# Swapping side chains on a minibinder for a BON domain-containing protein

The target is a BON domain-containing protein from Gammaproteobacteria, possibly just one domain of it. Its site includes a helix bearing acidic and hydrophobic residues, the following loop, and a strand that pairs with the first strand of a 63-residue minibinder.

Target: MTHTHHQFFSAKRRAKTLIGLALVAMISACSSGVERRSLGTVIDDQTSEIRILDTLFDQPEFDERDHIKVETHNQTMLLAGEVSSAEKKALATRLASELKTVARVVNELAVMPAVETSGELSNSYITSKVNTRLLFSNPIEGSDTGRLKVITARRTVYLMGSVTRAEGEAVAEVVRRTRGVEKVVKVFDYIE

Starting binder: MSSRTLRIFPRGTTLDEARARVRRFLDEHPPYTEVEEEPGPNGRFRFIPRSAEGDIHYRFRLR

Computed backbone of the complex, before any changes:
């Protein structure tokens, strides 16, 4: 039985999708016992990522020259990738900072010429190698439980998560040694 | 993969071209198996890849 007559409630489908994502995140967060954020903060972090993507999506200033990745951990929102002007970079920060659930914006967007680089870099491939190396090296307790977030742009790896300074250094060292990584930027939430 | 990404198609990309490019993108990015197409005002289209679990990490804008 299809609900064809009820499809004009597309807002309900978007709401169900957001609720579904939140539920999956809650289940994943509870599975390890290593999650340092409250459940409400985990939901807020994910919701803010969706909201900023929609907000940026609606801005006429952005076009195909712009490639924006978003990751949020404990109310710190990282913006990574490339935009074609400093004005676009500033706009992205302003819009992200307006979200009530974002306490800090780390804007790592590179301002690059409209002509995109022709490099054959695969950020997803580097991210996969880093995650694999972290899994096998296990440089911190609970590293196999997803305490860390790894974001790659232009062979630069950004590291997020709630870690001690010693833990952060251990993680960064493993990542730095991973083939294809040119730079590591620590965007940790330092505990104790 | 937990990061969320915005991508925008070049101006002049047709709907059929965009669909083909998104389909190719899905082939390269498991576990995504479906795409929600969301028409909007002023001729805009959104492509939202989804996994069977409902995960959403990408948005593509046409126009």
């Amino acid at each position: 039985m299809t609900h064809t007559h009820h499809q004009f409630f597309s807002a309900k489908r978007r709401a169900k999708t957001l609720i579904g994502l939140a539920l999956v995140a809650m289940i994943s967060a509870c599975s390890s016992g290593v999650e340092r954020r409250s459940l409400g903060t985990v939901i807020d972090d994910q919701t803010s990522e969706i909201r900023i993507l929609d907000t940026l999506f609606d801005q006429p200033e952005f076009d195909e020259r712009d490639h924006i990745k978003v990751e949020t951990h404990n109310q710190t929102m990282l913006l990574a990738g490339e935009v074609s002007s400093a004005e676009k970079k500033a706009l992205a920060t302003r819009l992200a900072s307006e979200l009530k659930t974002v306490a800090r914006v780390v804007n790592e967007l590179a301002v690059m010429p409209a002509v995109e680089t022709s490099g054959e870099l695969s950020n997803s491939y580097i991210t996969s190698k880093v995650n694999t190396r972290l899994l096998f090296s296990n440089p911190i307790e609970g590293s196999d439980t997803g305490r860390l977030k790894v974001i790659t742009a232009r062979r630069t790896v950004y590291l997020m998560g709630s870690v001690t300074r010693a833990e952060g250094e251990a993680v960064a060292e493993v990542v730095r040694r991973t083939r294809g990584v040119e730079k590591v930027v620590k965007v940790f939430d330092y505990i104790e | 993969m937990s990061s969320r990404t915005l991508r925008i198609f070049p101006r002049g990309t047709t709907l059929d071209e965009a669909r083909a490019r998104v389909r190719r993108f899905l082939d390269e990015h498991p576990p995504y198996t479906e795409v929600e197409e969301e028409p909007g005002p002023n001729g805009r289209f959104r492509f939202i890849p989804r996994s069977a679990e409902g995960d959403i990490h990408y948005r593509f804008r046409l126009r």

Every structure and binding verdict here comes from computation rather than experiment. Each variant is compared with the parent sequence, the best design so far. Swapped residues always belong to the binder.

## Arginine in place of Ser3, tryptophan in place of Glu38 and Arg61

Ser3 touches target Glu71 and Ile151, while Glu38 has no steady partner. Arg61 hydrogen-bonds to the target backbone at Phe57, Gln59 and Phe62. Do these swaps damage the interface?

Prediction: Yes, binding likely suffers.

The variant cannot be placed reliably. Tryptophan probably cannot reproduce arginine's hydrogen bonds, though any of the swaps could be responsible.

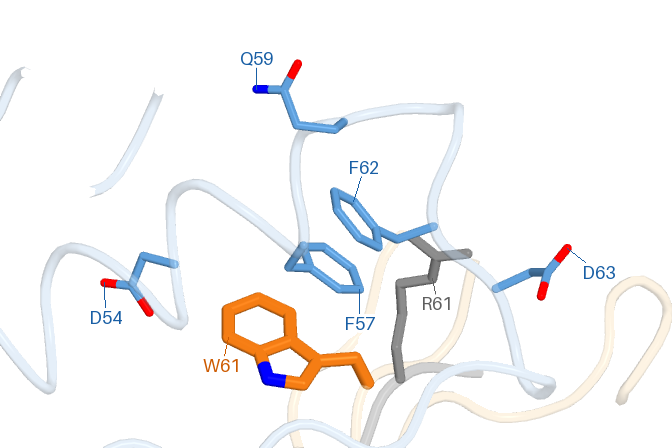
Tryptophan (orange) in place of Arg61 (gray), with target Phe57, Gln59 and Phe62 (blue). These views use one predicted model apiece and draw its polar contacts as dashes; the text follows the consensus of the predictions, so the two can differ.

## Glutamate in place of Arg44

Arg44, on the third strand, hydrogen-bonds to the backbone of target Asp58. Should this swap go into affinity maturation?

Prediction: No; it seems to undermine binding.

No dependable pose emerges. Target Asp54 and Asp58 plausibly repel the new negative charge.

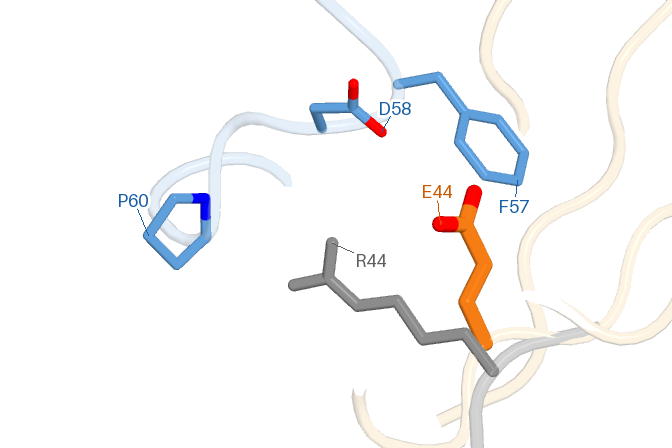
Glutamate in place of Arg44, overlaid on the parent's pose, with target Phe57, Asp58 and Pro60.

## Methionine in place of Phe9, isoleucine in place of Arg50

Loop residue Phe9 grazes target Glu64; third-strand Arg50 makes no lasting contact. Does this variant strengthen or weaken binding?

Prediction: Neither; computed binding stays about the same.

Methionine also grazes Glu64 and isoleucine finds no partner, suggesting that both positions are peripheral.

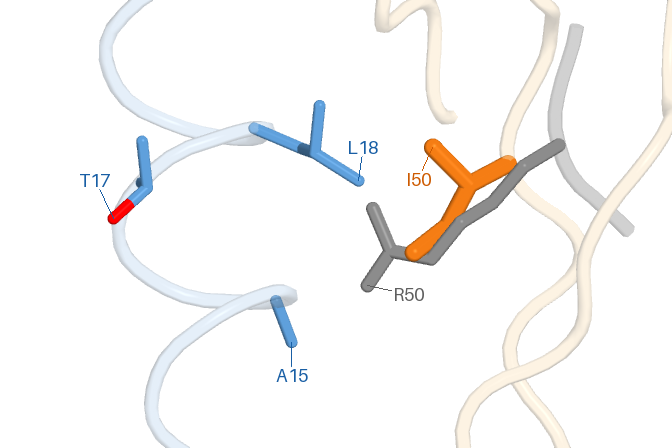
Isoleucine in place of Arg50, with target Ala15, Thr17 and Leu18.

## Isoleucine in place of Thr5, lysine in place of Arg59, leucine in place of Phe60

First-strand Thr5 rests against target Lys69. On the fourth strand, Arg59 touches target Leu53 and salt-bridges Asp54, while Phe60 brushes target Phe57. Should we expect binding to stay intact or change?

Prediction: It changes greatly for the better, and this variant becomes the parent sequence.

Ile5 reaches target Lys69 and Glu120, Lys59 adds target Phe57 to arginine's contacts, and Leu60 stays marginal. The pose shifts: binder Ile8, Arg11 and Phe25 gain target Phe57, Pro60 and Thr117, respectively, while some first-strand packing disappears. Better overall seating may explain the gain, but no single swap can claim it.

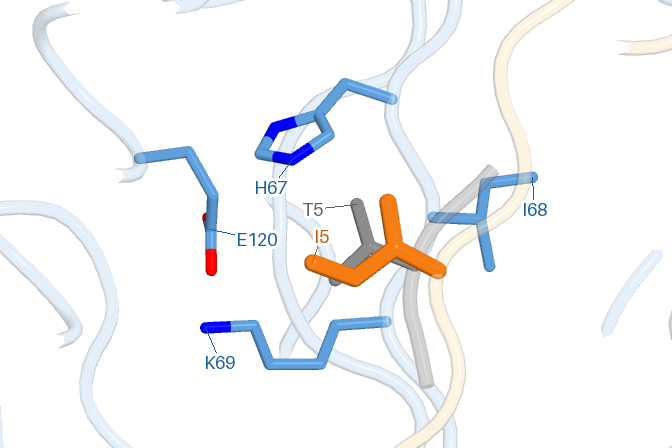
Isoleucine in place of Thr5, with target Lys69 and Glu120.

## Glutamate in place of Arg19, leucine in place of Glu37, valine in place of Leu60

Helical Arg19 and second-strand Glu37 skim target His6, and Leu60 skims target Phe57. Do these swaps harm the interface?

Prediction: Yes, binding likely weakens.

The His6 contacts vanish, valine still skims Phe57, and a shifted pose brings binder Glu53 against target Ser124. These small changes leave the decline unexplained.

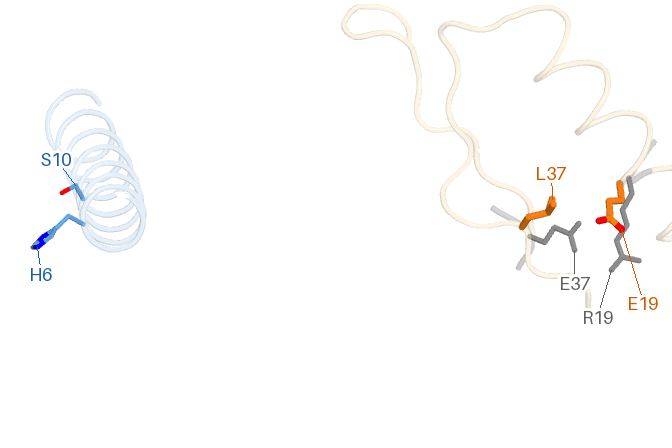
Leucine in place of Glu37 and glutamate in place of Arg19, with target His6 and Ser10.

## Asparagine in place of Glu53, tyrosine in place of Lys59

Loop residue Glu53 hardly reaches target Ser124 and Ser128. Lys59 contacts target Leu53, Asp54 and Phe57. Does this pair belong in affinity maturation?

Prediction: Yes; it seems to boost binding, and both swaps carry forward.

Asn53 hydrogen-bonds to target Ser128 and the Ser124 backbone, and touches Thr127. Tyr59 keeps lysine's partners, hydrogen-bonding to Asp54's side chain and backbone, while binder Arg44 gains a salt bridge to that aspartate. Either set of new bonds could contribute.

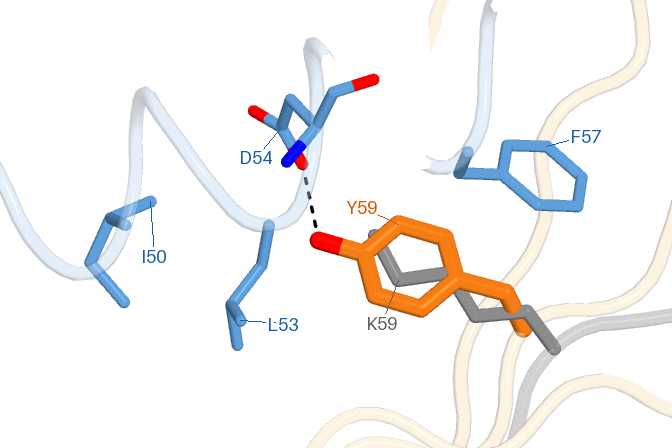
Tyrosine in place of Lys59, with target Leu53, Asp54 and Phe57.

## Glutamine in place of Met1, phenylalanine in place of Ile5, tyrosine in place of Phe25

Terminal Met1 grazes the target. Ile5 contacts target Lys69 and Glu120, and helical Phe25 meets target Thr117. Is binding strengthened or weakened?

Prediction: It is expected to weaken.

Phe5 loses Glu120 and Tyr25 loses Thr117, so the larger side chains may fit poorly. Gln1 meets target Lys149 and binder Arg7 bonds to target His67 and Glu120, apparently without compensating.

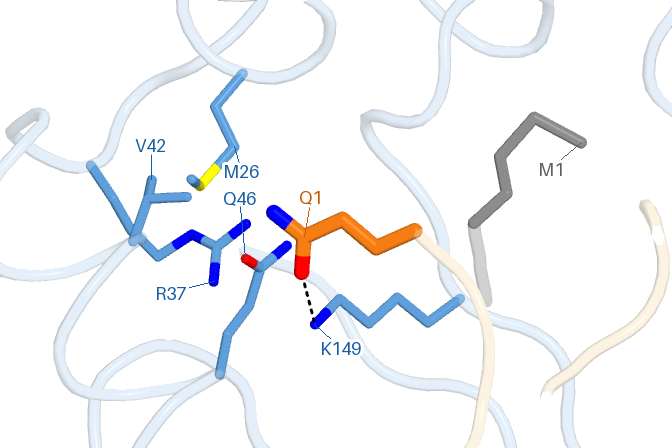
Glutamine in place of Met1, with the parent overlaid on the new pose, beside target Arg37, Gln46 and Lys149.

## Glutamine in place of Gly54

Gly54, on the fourth strand, has no regular target partner. Does this swap leave binding intact or change it?

Prediction: Modelled binding changes for the better, and the swap joins the parent sequence.

Gln54 lies against target Glu120 and hydrogen-bonds to it. Its amide-tipped side chain probably spans a gap that glycine leaves open.

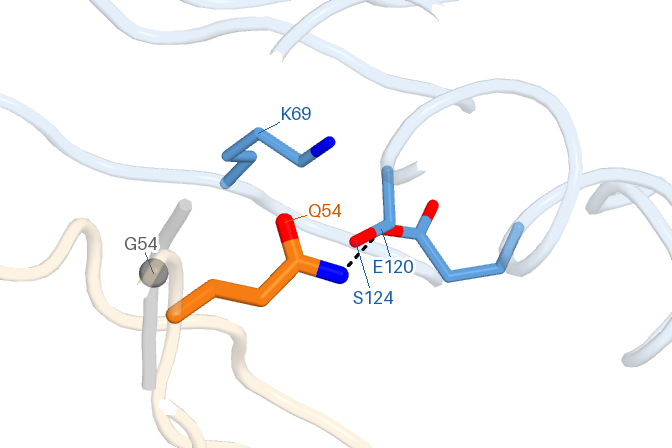
Glutamine in place of Gly54, with target Lys69, Glu120 and Ser124.

## Leucine in place of Thr13

Thr13 sits in a loop away from the target. Does leucine damage the interface?

Prediction: No, binding likely holds.

Leucine is also out of reach, which presumably explains the tolerance.

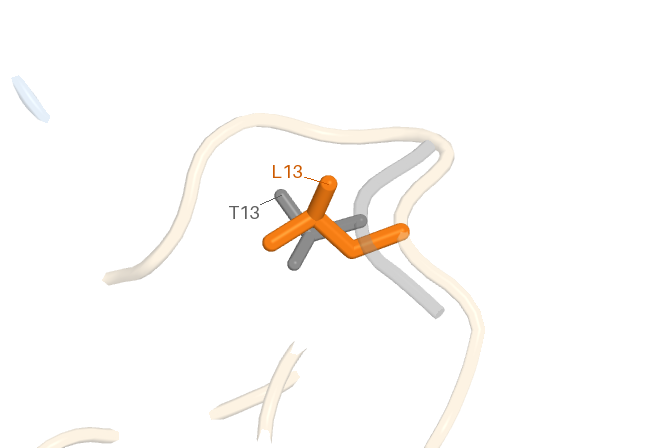
Leucine in place of Thr13, with no target residue nearby.

## Phenylalanine in place of Met1, histidine in place of Arg7, arginine in place of Tyr59

Met1 makes only glancing contacts, first-strand Arg7 rests on target His67, and Tyr59 engages target Leu53, Asp54 and Phe57. Should these swaps advance?

Prediction: No; they seem to undermine binding severely.

Phe1 has no steady partner, while His7 hydrogen-bonds to His67. Arg59 salt-bridges Asp54 and keeps Phe57 but loses Leu53. Contacts elsewhere with target Ile68, Glu71 and Thr117 also lapse. Losing tyrosine's fit may contribute, though its share is unresolved.

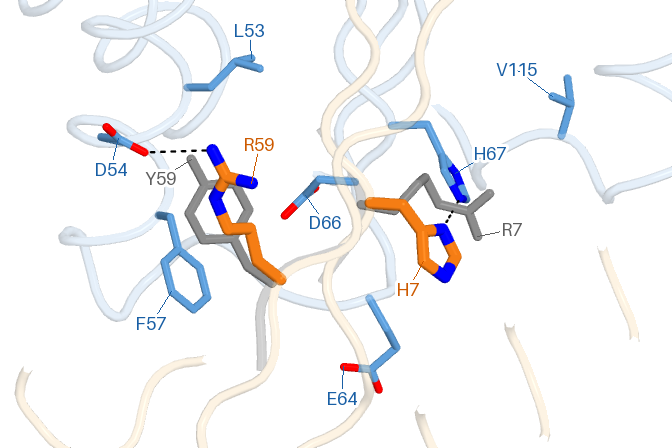
Arginine in place of Tyr59 and histidine in place of Arg7, with target Leu53, Asp54, Phe57 and His67.

## Serine in place of Thr33, aspartate in place of Arg44, glutamate in place of Arg61

Second-strand Thr33 lacks a steady partner. Arg44 salt-bridges target Asp54, and Arg61 hydrogen-bonds to the target backbone. Is this variant stronger or weaker?

Prediction: Its computed binding is weaker.

The pose shifts. Both acids touch target Phe57, but the arginines' bonds are gone and Asp44 sits near target Asp58. Charge repulsion and lost hydrogen-bond donors are likely causes.

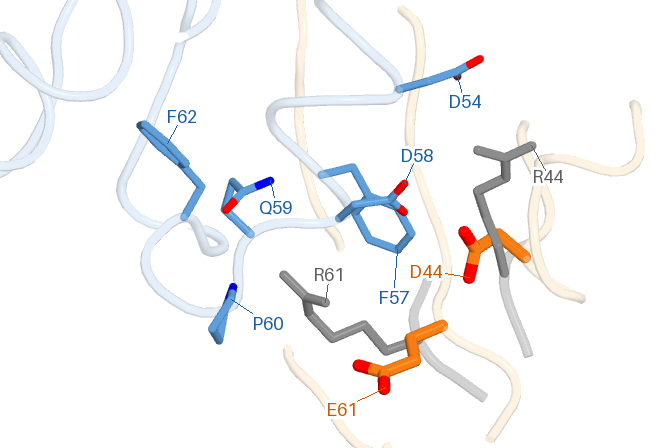
Aspartate in place of Arg44 and glutamate in place of Arg61, with target Asp54, Phe57 and Asp58.

## Tyrosine in place of Phe45

Third-strand Phe45 makes no consistent target contact. Should we expect binding to change?

Prediction: No, it likely stays intact.

The added hydroxyl apparently has nothing on the target to reach.

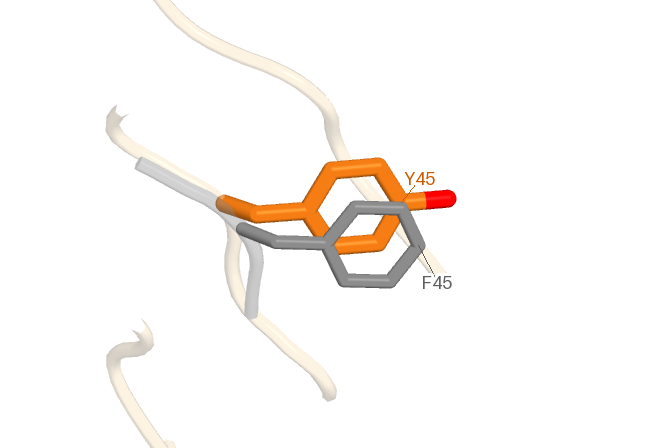
Tyrosine in place of Phe45, with no target residue close enough to show.

## Glutamate in place of Pro31

Loop residue Pro31 brushes target Leu121. Does glutamate hurt the interface?

Prediction: No, binding is expected to hold.

Glu31 only grazes target Leu121 and Ser124. Binder Ser3 and Arg61 lose hydrogen bonds to target Glu71 and Gln59, respectively, suggesting that those bonds are dispensable here.

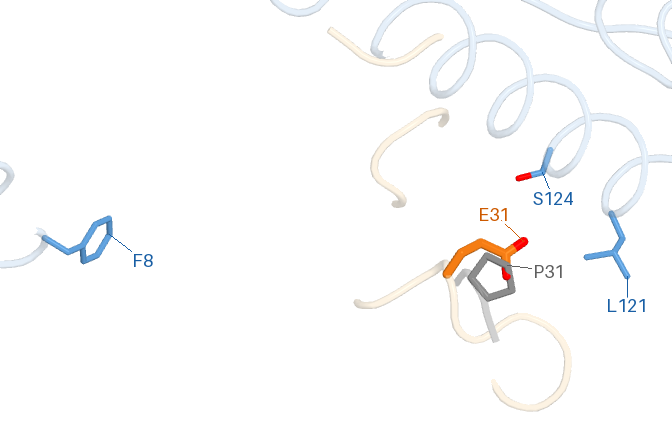
Glutamate in place of Pro31, with target Phe8, Leu121 and Ser124.

## Glutamine in place of Ser3, leucine in place of Phe9, phenylalanine in place of Tyr59

Ser3 contacts target Lys69 and Glu71, Phe9 skims target Glu64, and Tyr59 hydrogen-bonds to target Asp54. Should affinity maturation include these swaps?

Prediction: No; they seem to reduce binding.

Gln3 switches to target Val150 and Ile151, and Leu9 remains marginal. Phe59 keeps target Leu53 and Phe57 but loses Asp54. This points to tyrosine's hydroxyl, although the accompanying swaps prevent a clean test.

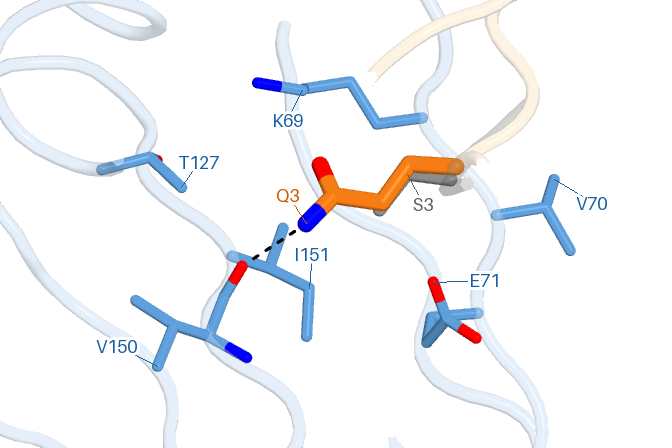
Glutamine in place of Ser3, with target Lys69, Glu71, Val150 and Ile151.

## Serine in place of Arg4, phenylalanine in place of Leu6

On the first strand, Arg4 salt-bridges target Glu49 and touches Ile50, while Leu6 nestles against target Leu56 and Ile68. Does this pair strengthen or weaken binding?

Prediction: Neither; modelled binding is about unchanged.

Both positions keep their backbone bonds, to target Val70 and Ile68. Ser4 loses arginine's other contacts, while Phe6 adds target Leu53, Phe57 and Phe62. The gains and losses may cancel.

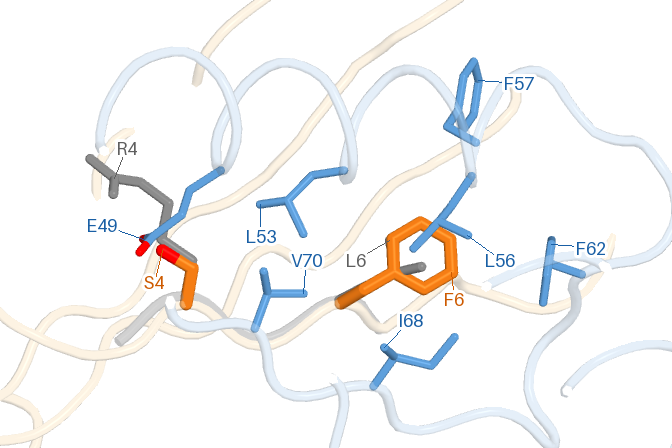
Phenylalanine in place of Leu6 and serine in place of Arg4, with target Glu49, Leu56, Phe57 and Ile68.

## What this target wants from a binder

The best design carries Ile5, Asn53, Gln54, Tyr59 and Leu60, and is predicted to bind far better than the start, with a confidently modelled interface.

Final binder: MSSRILRIFPRGTTLDEARARVRRFLDEHPPYTEVEEEPGPNGRFRFIPRSANQDIHYYLRLR

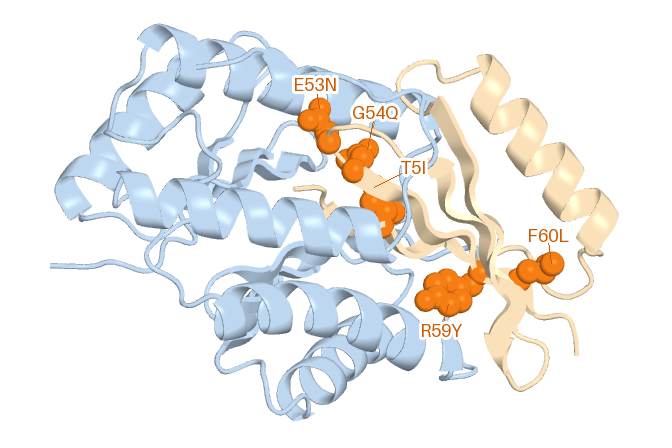
The final complex, with the target pale blue, the binder pale orange and changed side chains as orange spheres.

The predictions favor a first strand whose positions 4 and 6 pair with the backbone of target Val70 and Ile68, with hydrophobic side chains at 5, 6 and 8. Against the target helix they favor tyrosine at binder position 59, offering a ring to Leu53 and Phe57 and a hydroxyl to Asp54. Binder arginines at 44 and 46 complement that aspartate, and Arg61 donates hydrogen bonds to the target backbone. Neutral amides at binder positions 53 and 54 reach target Ser128 and Glu120; of the retained swaps, only Gln54 is tested alone.

The predictions argue against an acid at binder position 44 and, less certainly, against replacing Arg61 or Tyr59 or enlarging Ile5 and Phe25. The swaps tried at 9, 13, 31, 45 and 50 offer no computed gain.